Scientist: The target is the bacterial hydroxyphenylacetyl-CoA thioesterase PaaI: MYEADACSRALGIELVEVRPGYARLQMNIRPDFLNGHAICHGGLIFTLADSAFAFACNSYNVSTVAAGCTIEFLRPVQVDDRLTAEAVEQTMSGRTGIYDIRVTNRANETVAMFRGKSAQIKGTVIPV

The starting minibinder is: MPRRRSSPRARAAARRAARRLIRKVNAFGRRVAAVEAQEEVDEEEEEELEEEYEELLREARRILREHGADDPDIMAIIHIVLYLLRSYMQ

In silico complex, binder last:
Amino acid sequence: MYEADACSRALGIELVEVRPGYARLQMNIRPDFLNGHAICHGGLIFTLADSAFAFACNSYNVSTVAAGCTIEFLRPVQVDDRLTAEAVEQTMSGRTGIYDIRVTNRANETVAMFRGKSAQIKGTVIPV
Amino acid sequence: MPRRRSSPRARAAARRAARRLIRKVNAFGRRVAAVEAQEEVDEEEEEELEEEYEELLREARRILREHGADDPDIMAIIHIVLYLLRSYMQ
Repeated sequence: MYEADACSRALGIELVEVRPGYARLQMNIRPDFLNGHAICHGGLIFTLADSAFAFACNSYNVSTVAAGCTIEFLRPVQVDDRLTAEAVEQTMSGRTGIYDIRVTNRANETVAMFRGKSAQIKGTVIPV
Repeated sequence: MPRRRSSPRARAAARRAARRLIRKVNAFGRRVAAVEAQEEVDEEEEEELEEEYEELLREARRILREHGADDPDIMAIIHIVLYLLRSYMQ
């Protein structure tokens, strides 16, 4: 059976808070997350930010998919750190949303900035 | 018949209950991941997971019935919680 959020579970990505157009998630950085330079793989930082984006844009119970994104890596991330991704809706135009996600470390320093473009589609996230 | 409007205290209590449910769902997801990592299935653990899943579903539905229509923040939490629970128990 295919599981929808297996990647997030395997990485230990956890929801802290969600509100309409907003989500905050956290992830602890394990030793097996490090690349050959002994800093956290950028792809895992991306996955955390993308997860926060997904929860924020789906917070309205309208099925929503990613239509594009960019990420800027601003600071290396060390083992045993704890990352927080905070997704905030900037605008909705028709079915299109723009979201900014800030990823911060334990010291509240910005380690990455992510911008996502969402597209609402037919259906609900939870059937009603 | 319209529901009586919730007081600020009642809304705060409901929001706290919804946030507590997030933490319970996170703990449940960690248990699911631990069971998925095992090579052999423990029937007693599976039964316990299903019981906890149903309990969490009931709690989520109760909060939604009692408060969700009046509070978009609670609606967002409950929808995402129901999504997470569904994804864990496929």

All structures and binding effects here are computed, not measured.

Should I prioritize E to A at binder position 47?

Colleague: No particular reason to; predicted binding is unchanged. This helix 2 position makes no lasting contact with the target as either residue.

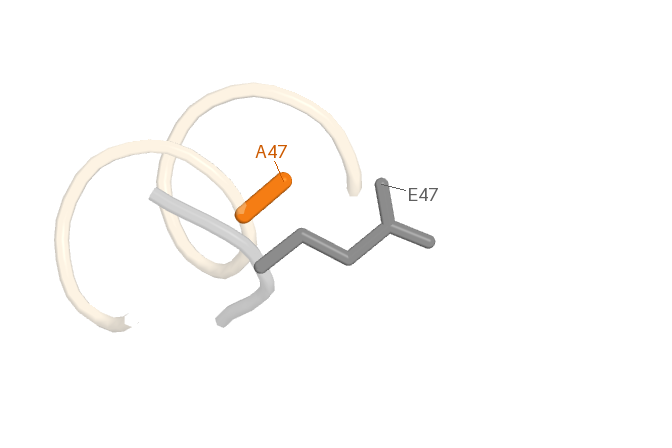
E to A at 47, with no target residue near enough to draw; close-ups show old side chains gray, new ones orange and target residues blue. The close-ups each come from a single predicted structure, whose polar contacts are dashed; a bond that most other predictions lack is treated as absent in the text.

Scientist: Is Y to A at 88 worse than the baseline?

Colleague: No, it is predicted to be equivalent. Alanine in helix 3 still meets target R9, as binder V32 and A33 now do, so the ring seems dispensable.

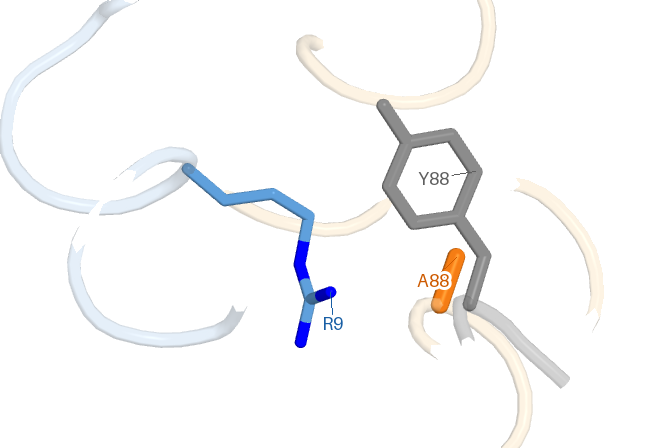
Y to A at 88, beside target R9.

Scientist: Do R to Q at 30, I to A at 80 and L to K at 82 strengthen binding?

Colleague: No, modelled binding stays about the same. In helix 1, Q30 trades a salt bridge with target E14 for a hydrogen bond. In helix 3, A80 keeps target F55 but loses V18, which binder A76 picks up, and K82 still lies against target I126.

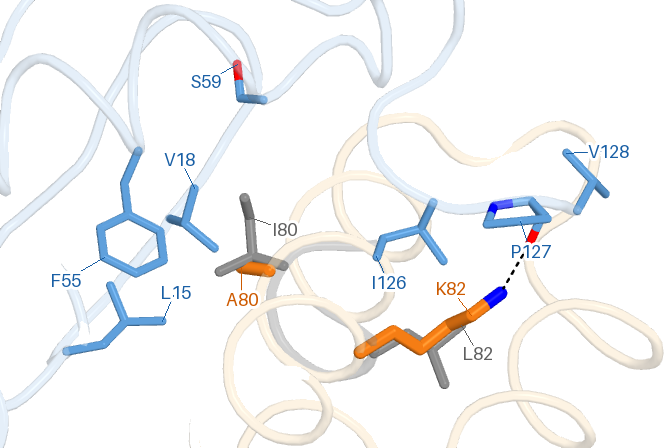
I to A at 80 and L to K at 82, near target V18, F55 and I126.

Scientist: True or false: with G to W at 29, A to W at 76 and L to W at 82, the design binds less well.

Colleague: True, far less well by prediction, with no reliable placement on the target. Previously, G29 grazes target R9, A76 sits against target R19 and P20, and L82 meets target I126. Tryptophan may crowd these sites, but no single mutation can be blamed.

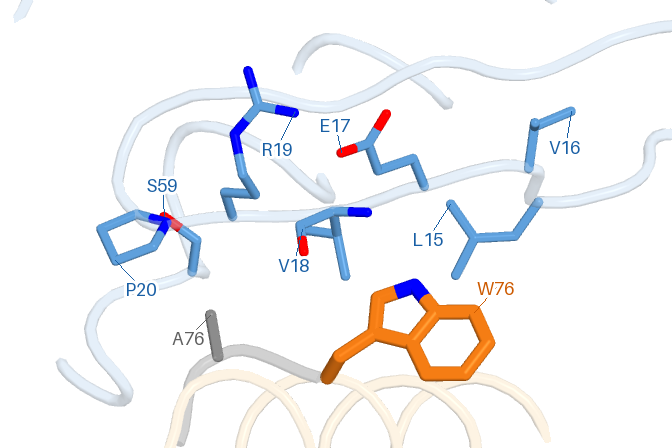
A to W at 76, near target V18, R19 and P20.

Scientist: Would N to G at 26, E to D at 36 and S to T at 87 disrupt binding?

Colleague: Yes, severely in the prediction, leaving the binder's placement uncertain. Glycine cannot make N26's side-chain hydrogen bond to the backbone of target L15, and the shorter aspartate may miss E36's salt bridge with target R9. S87 only brushes target D5 and R9. Their effects cannot be separated.

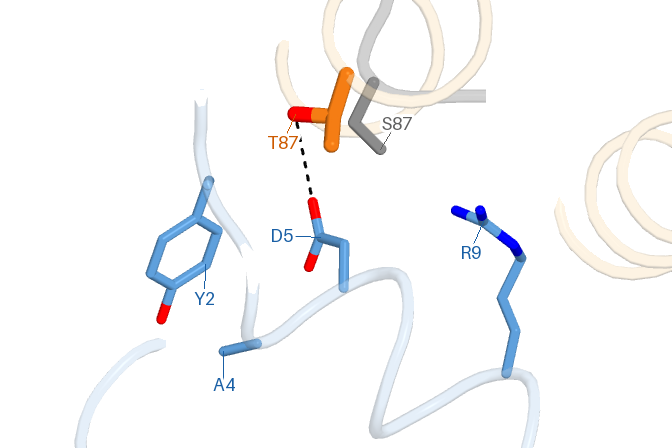
S to T at 87, near target D5 and R9.

Scientist: What is your best estimate for I to M at 80?

Colleague: It strengthens binding greatly, by this estimate, and becomes the baseline. Methionine keeps target V18 and F55 and also reaches N58, while binder R86 gains a hydrogen bond to the backbone of target V125. A flexible, unbranched chain may fit this largely hydrophobic patch better.

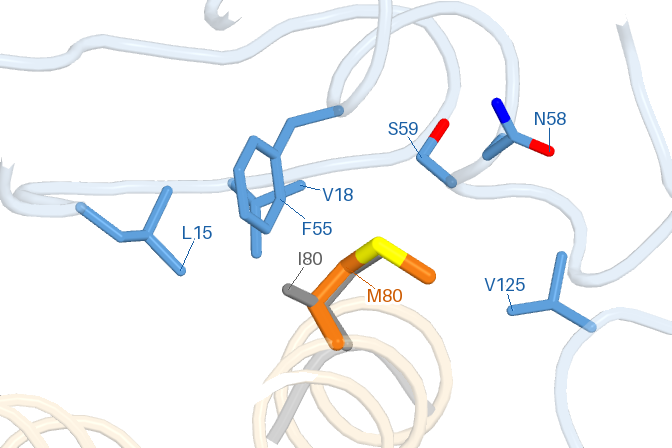
I to M at 80, among target V18, F55 and N58.

Scientist: Should I prioritize I to F at 77, L to F at 82 and Y to W at 83?

Colleague: No, deprioritize them; predicted binding falls. F77 mostly loses isoleucine's contact with target V18, while F82 keeps target I126. W83 gains target A54 and N58 but gives up tyrosine's hydrogen bond to target D5. The larger rings may fit poorly, though which matters is unclear.

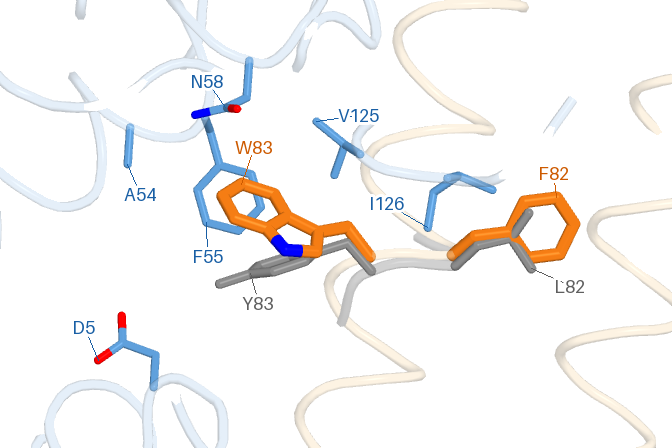
Y to W at 83 and L to F at 82, near target D5, F55 and I126.

Scientist: Is the candidate with E to M at 36, H to Y at 79 and S to V at 87 worse than the baseline?

Colleague: No, it is computed to be equivalent. M36 loses the salt bridge to target R9, and V87 touches R9 but drops serine's backbone hydrogen bond to it and contact with target D5. Y79 adds target Y60 and V128 to N61, possibly offsetting those losses.

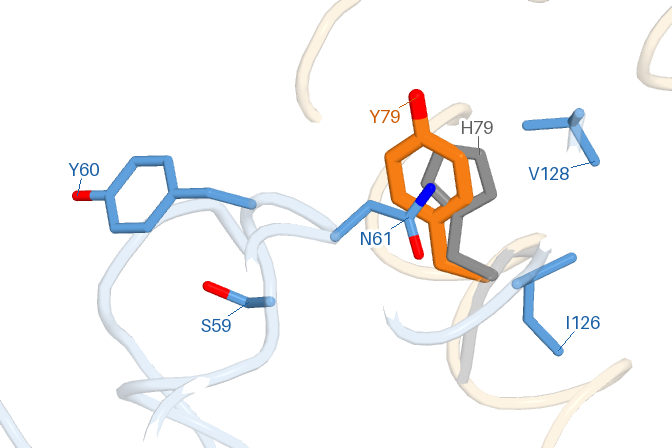
H to Y at 79, near target Y60, N61 and V128.

Scientist: Does L to V at 82 strengthen binding?

Colleague: No, expected binding is about the same. The smaller valine still reaches target I126. Binder R86 loses its hydrogen bond to target V125 at no evident cost.

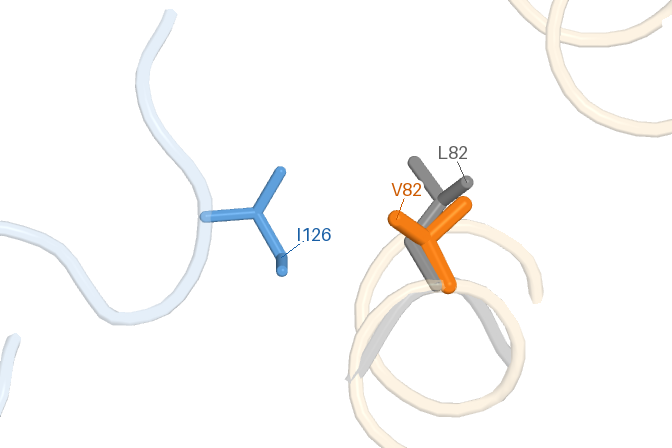
L to V at 82, beside target I126.

Scientist: True or false: H to V at 79, L to M at 84 and Y to A at 88 weaken binding.

Colleague: False; predicted binding improves, making this the baseline, with M80 retained. V79 keeps histidine's contact with target N61 and adds V125 and I126, hydrophobic partners that plausibly suit valine. M84 keeps target L15 and F55, and A88 keeps target R9. The gain belongs to the set, although A88 alone was neutral earlier.

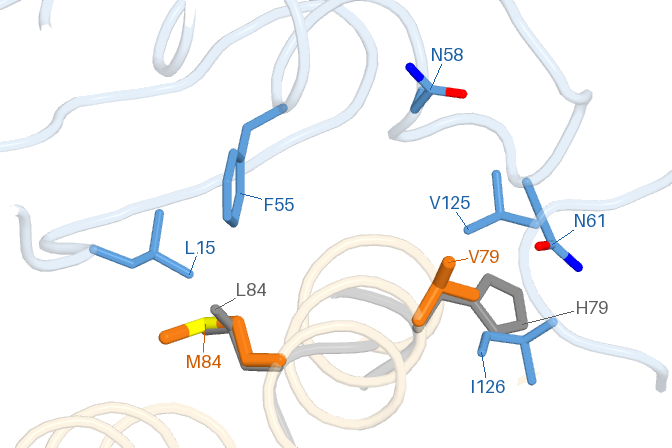
H to V at 79 and L to M at 84, near target L15, F55, V125 and I126.

Scientist: Would going back, M to I at 80, disrupt binding?

Colleague: No, modelled binding looks undisturbed. Isoleucine holds target V18 and F55 but loses N58. Methionine's earlier advantage may therefore depend on its neighbors, and reaching N58 cannot be the whole explanation. The baseline keeps M80.

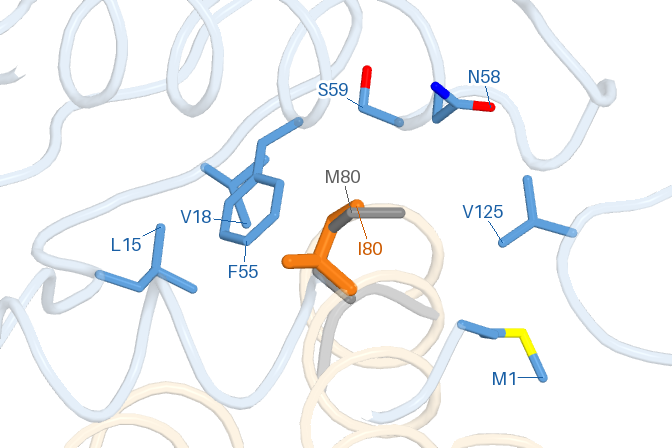
M to I at 80, among target V18, F55 and N58.

Scientist: Does R to P at 5 strengthen, weaken or preserve binding?

Colleague: Preserves it, by this estimate. Neither residue in this binder loop engages the target steadily.

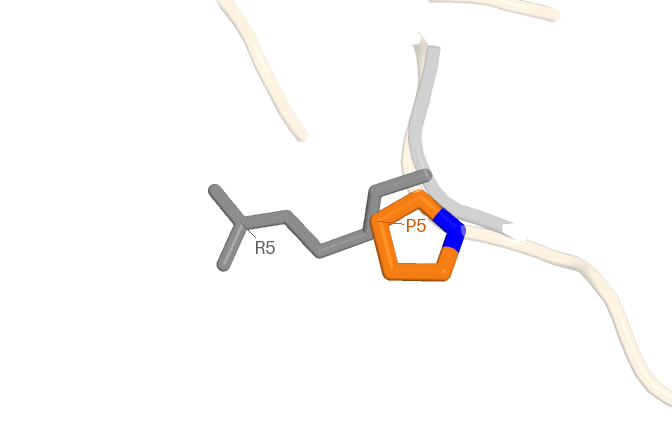
R to P at 5, with no target residue near enough to draw.

Scientist: Should I prioritize L to V at 64?

Colleague: Not especially; predicted binding is unchanged. Shortening this helix 2 residue removes only a glancing contact with target V128, which binder M75 now meets.

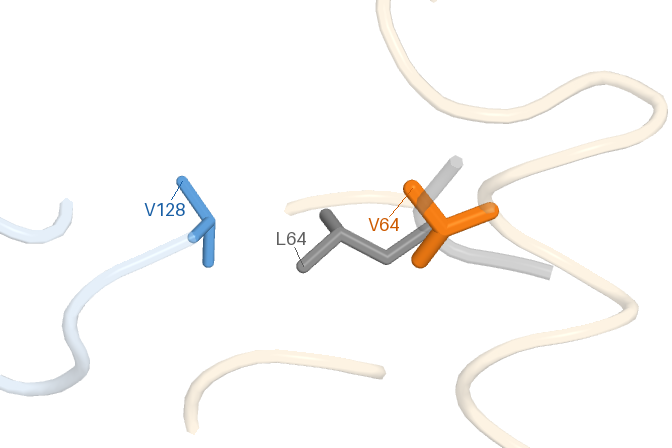
L to V at 64, near target V128.

Scientist: Is the candidate with L to Y at 64, A to V at 76 and R to K at 86 worse than the baseline?

Colleague: Yes, it is predicted to be worse. Y64 settles against target V128, and V76 adds target V18 and P20 to R19 and S59. K86 loses arginine's hydrogen bond to target V125, but that loss was tolerated before. Crowding at 76 is possible, though the contacts don't settle it.

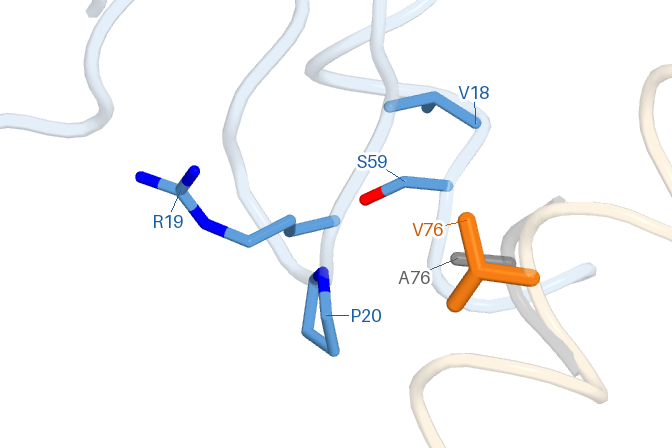
A to V at 76, among target V18, R19, P20 and S59.

Scientist: Does Y to A at 83 strengthen binding?

Colleague: No, computed binding stays about the same. Tyrosine lies against target M1, D5 and V125 and hydrogen-bonds to D5 and the Y2 backbone, whereas alanine only skims V125 and I126. The contacts don't explain why losing so much costs so little.

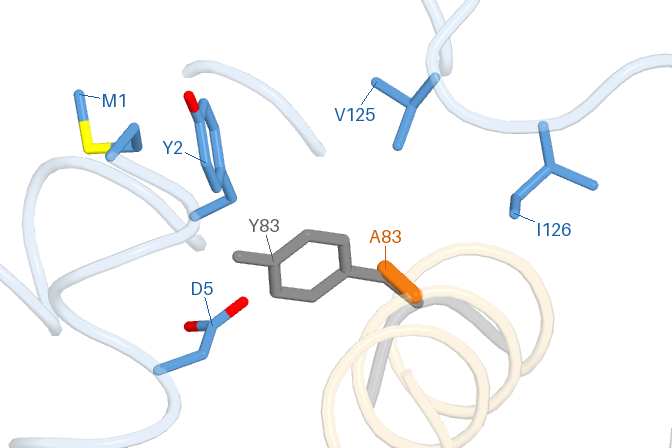
Y to A at 83, near target M1, Y2, D5 and V125.

Scientist: True or false: with D to S at 73, the design binds less well.

Colleague: False; it is expected to bind just as well. This helix 3 aspartate only grazes target V18, R19 and P20, and serine grazes P20, so there is probably little to lose.

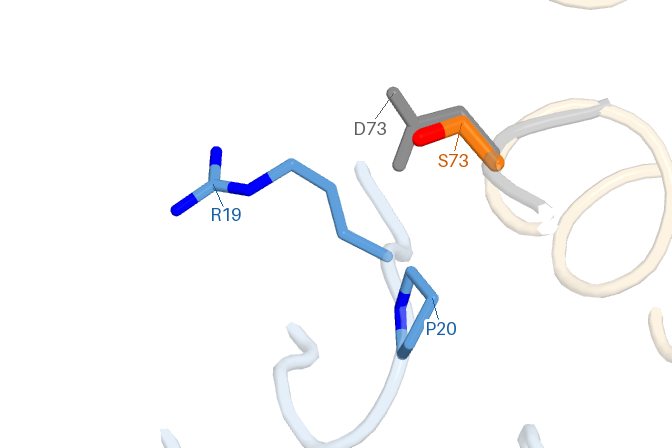
D to S at 73, near target R19 and P20.

Scientist: Would N to D at 26 disrupt binding?

Colleague: Yes, predicted binding drops sharply. Asparagine rests against target E14 and hydrogen-bonds to the L15 backbone. Aspartate lacks the amide donor, loses that bond and puts a negative charge beside E14. Binder V32 and E36 also lose target R9. Both the missing bond and repulsion probably hurt, and the former fits the earlier glycine candidate too.

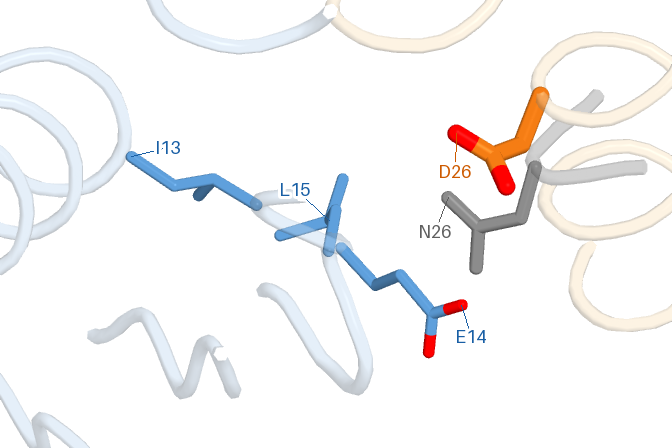
N to D at 26, beside target E14 and L15.

Scientist: What is your estimate for R to P at 5, I to T at 77 and M to I at 80?

Colleague: Together they preserve binding, by this estimate. P5 stays out of contact. T77 keeps target V18 and adds a hydrogen bond to its backbone, while I80 here reaches target N58 and S59 as well as V18 and F55.

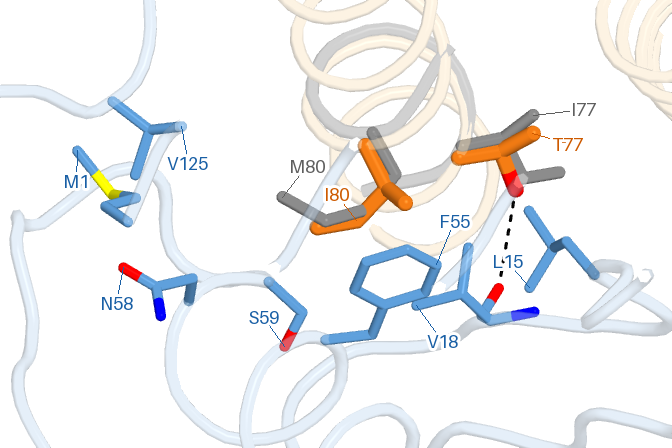
M to I at 80 and I to T at 77, near target V18, F55 and N58.

Scientist: Which design comes out best?

Colleague: The baseline carrying V79, M80, M84 and A88, predicted to bind far better than the start: MPRRRSSPRARAAARRAARRLIRKVNAFGRRVAAVEAQEEVDEEEEEELEEEYEELLREARRILREHGADDPDIMAIIVMVLYMLRSAMQ

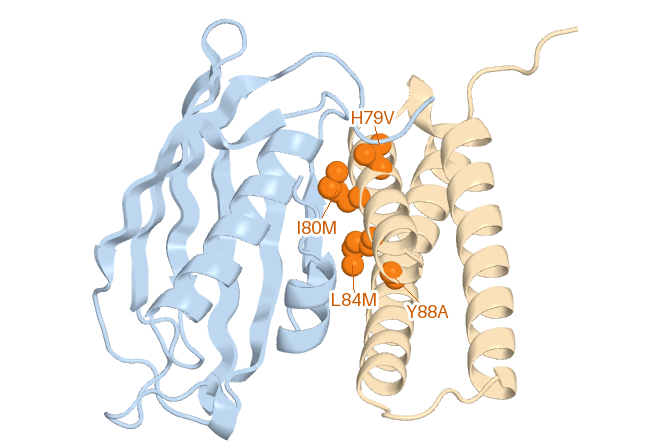
The final complex, with the target pale blue, the binder pale orange and side chains differing from the start as orange spheres.

Scientist: What does this target want from a binder?

Colleague: The predictions favor an interface carried by helices 1 and 3. The clearest preference is asparagine at binder position 26, bonding to the target L15 backbone without an acidic group beside target E14.

Along helix 3, they favor moderately sized, mostly hydrophobic side chains: isoleucine or threonine at 77 against target V18, valine at 79 against V125 and I126, and methionine at 80 and 84 around F55. Isoleucine also serves at 80 in the final setting.

The salt bridges from binder 30 and 36 appear replaceable, at least in combination with other mutations, and binder 82, 83 and 88 accept smaller residues. Avoid aspartate at 26, and be wary of glycine there, of enlarging A76, and of adding several bulky rings at once, though those last warnings rest on combined mutations.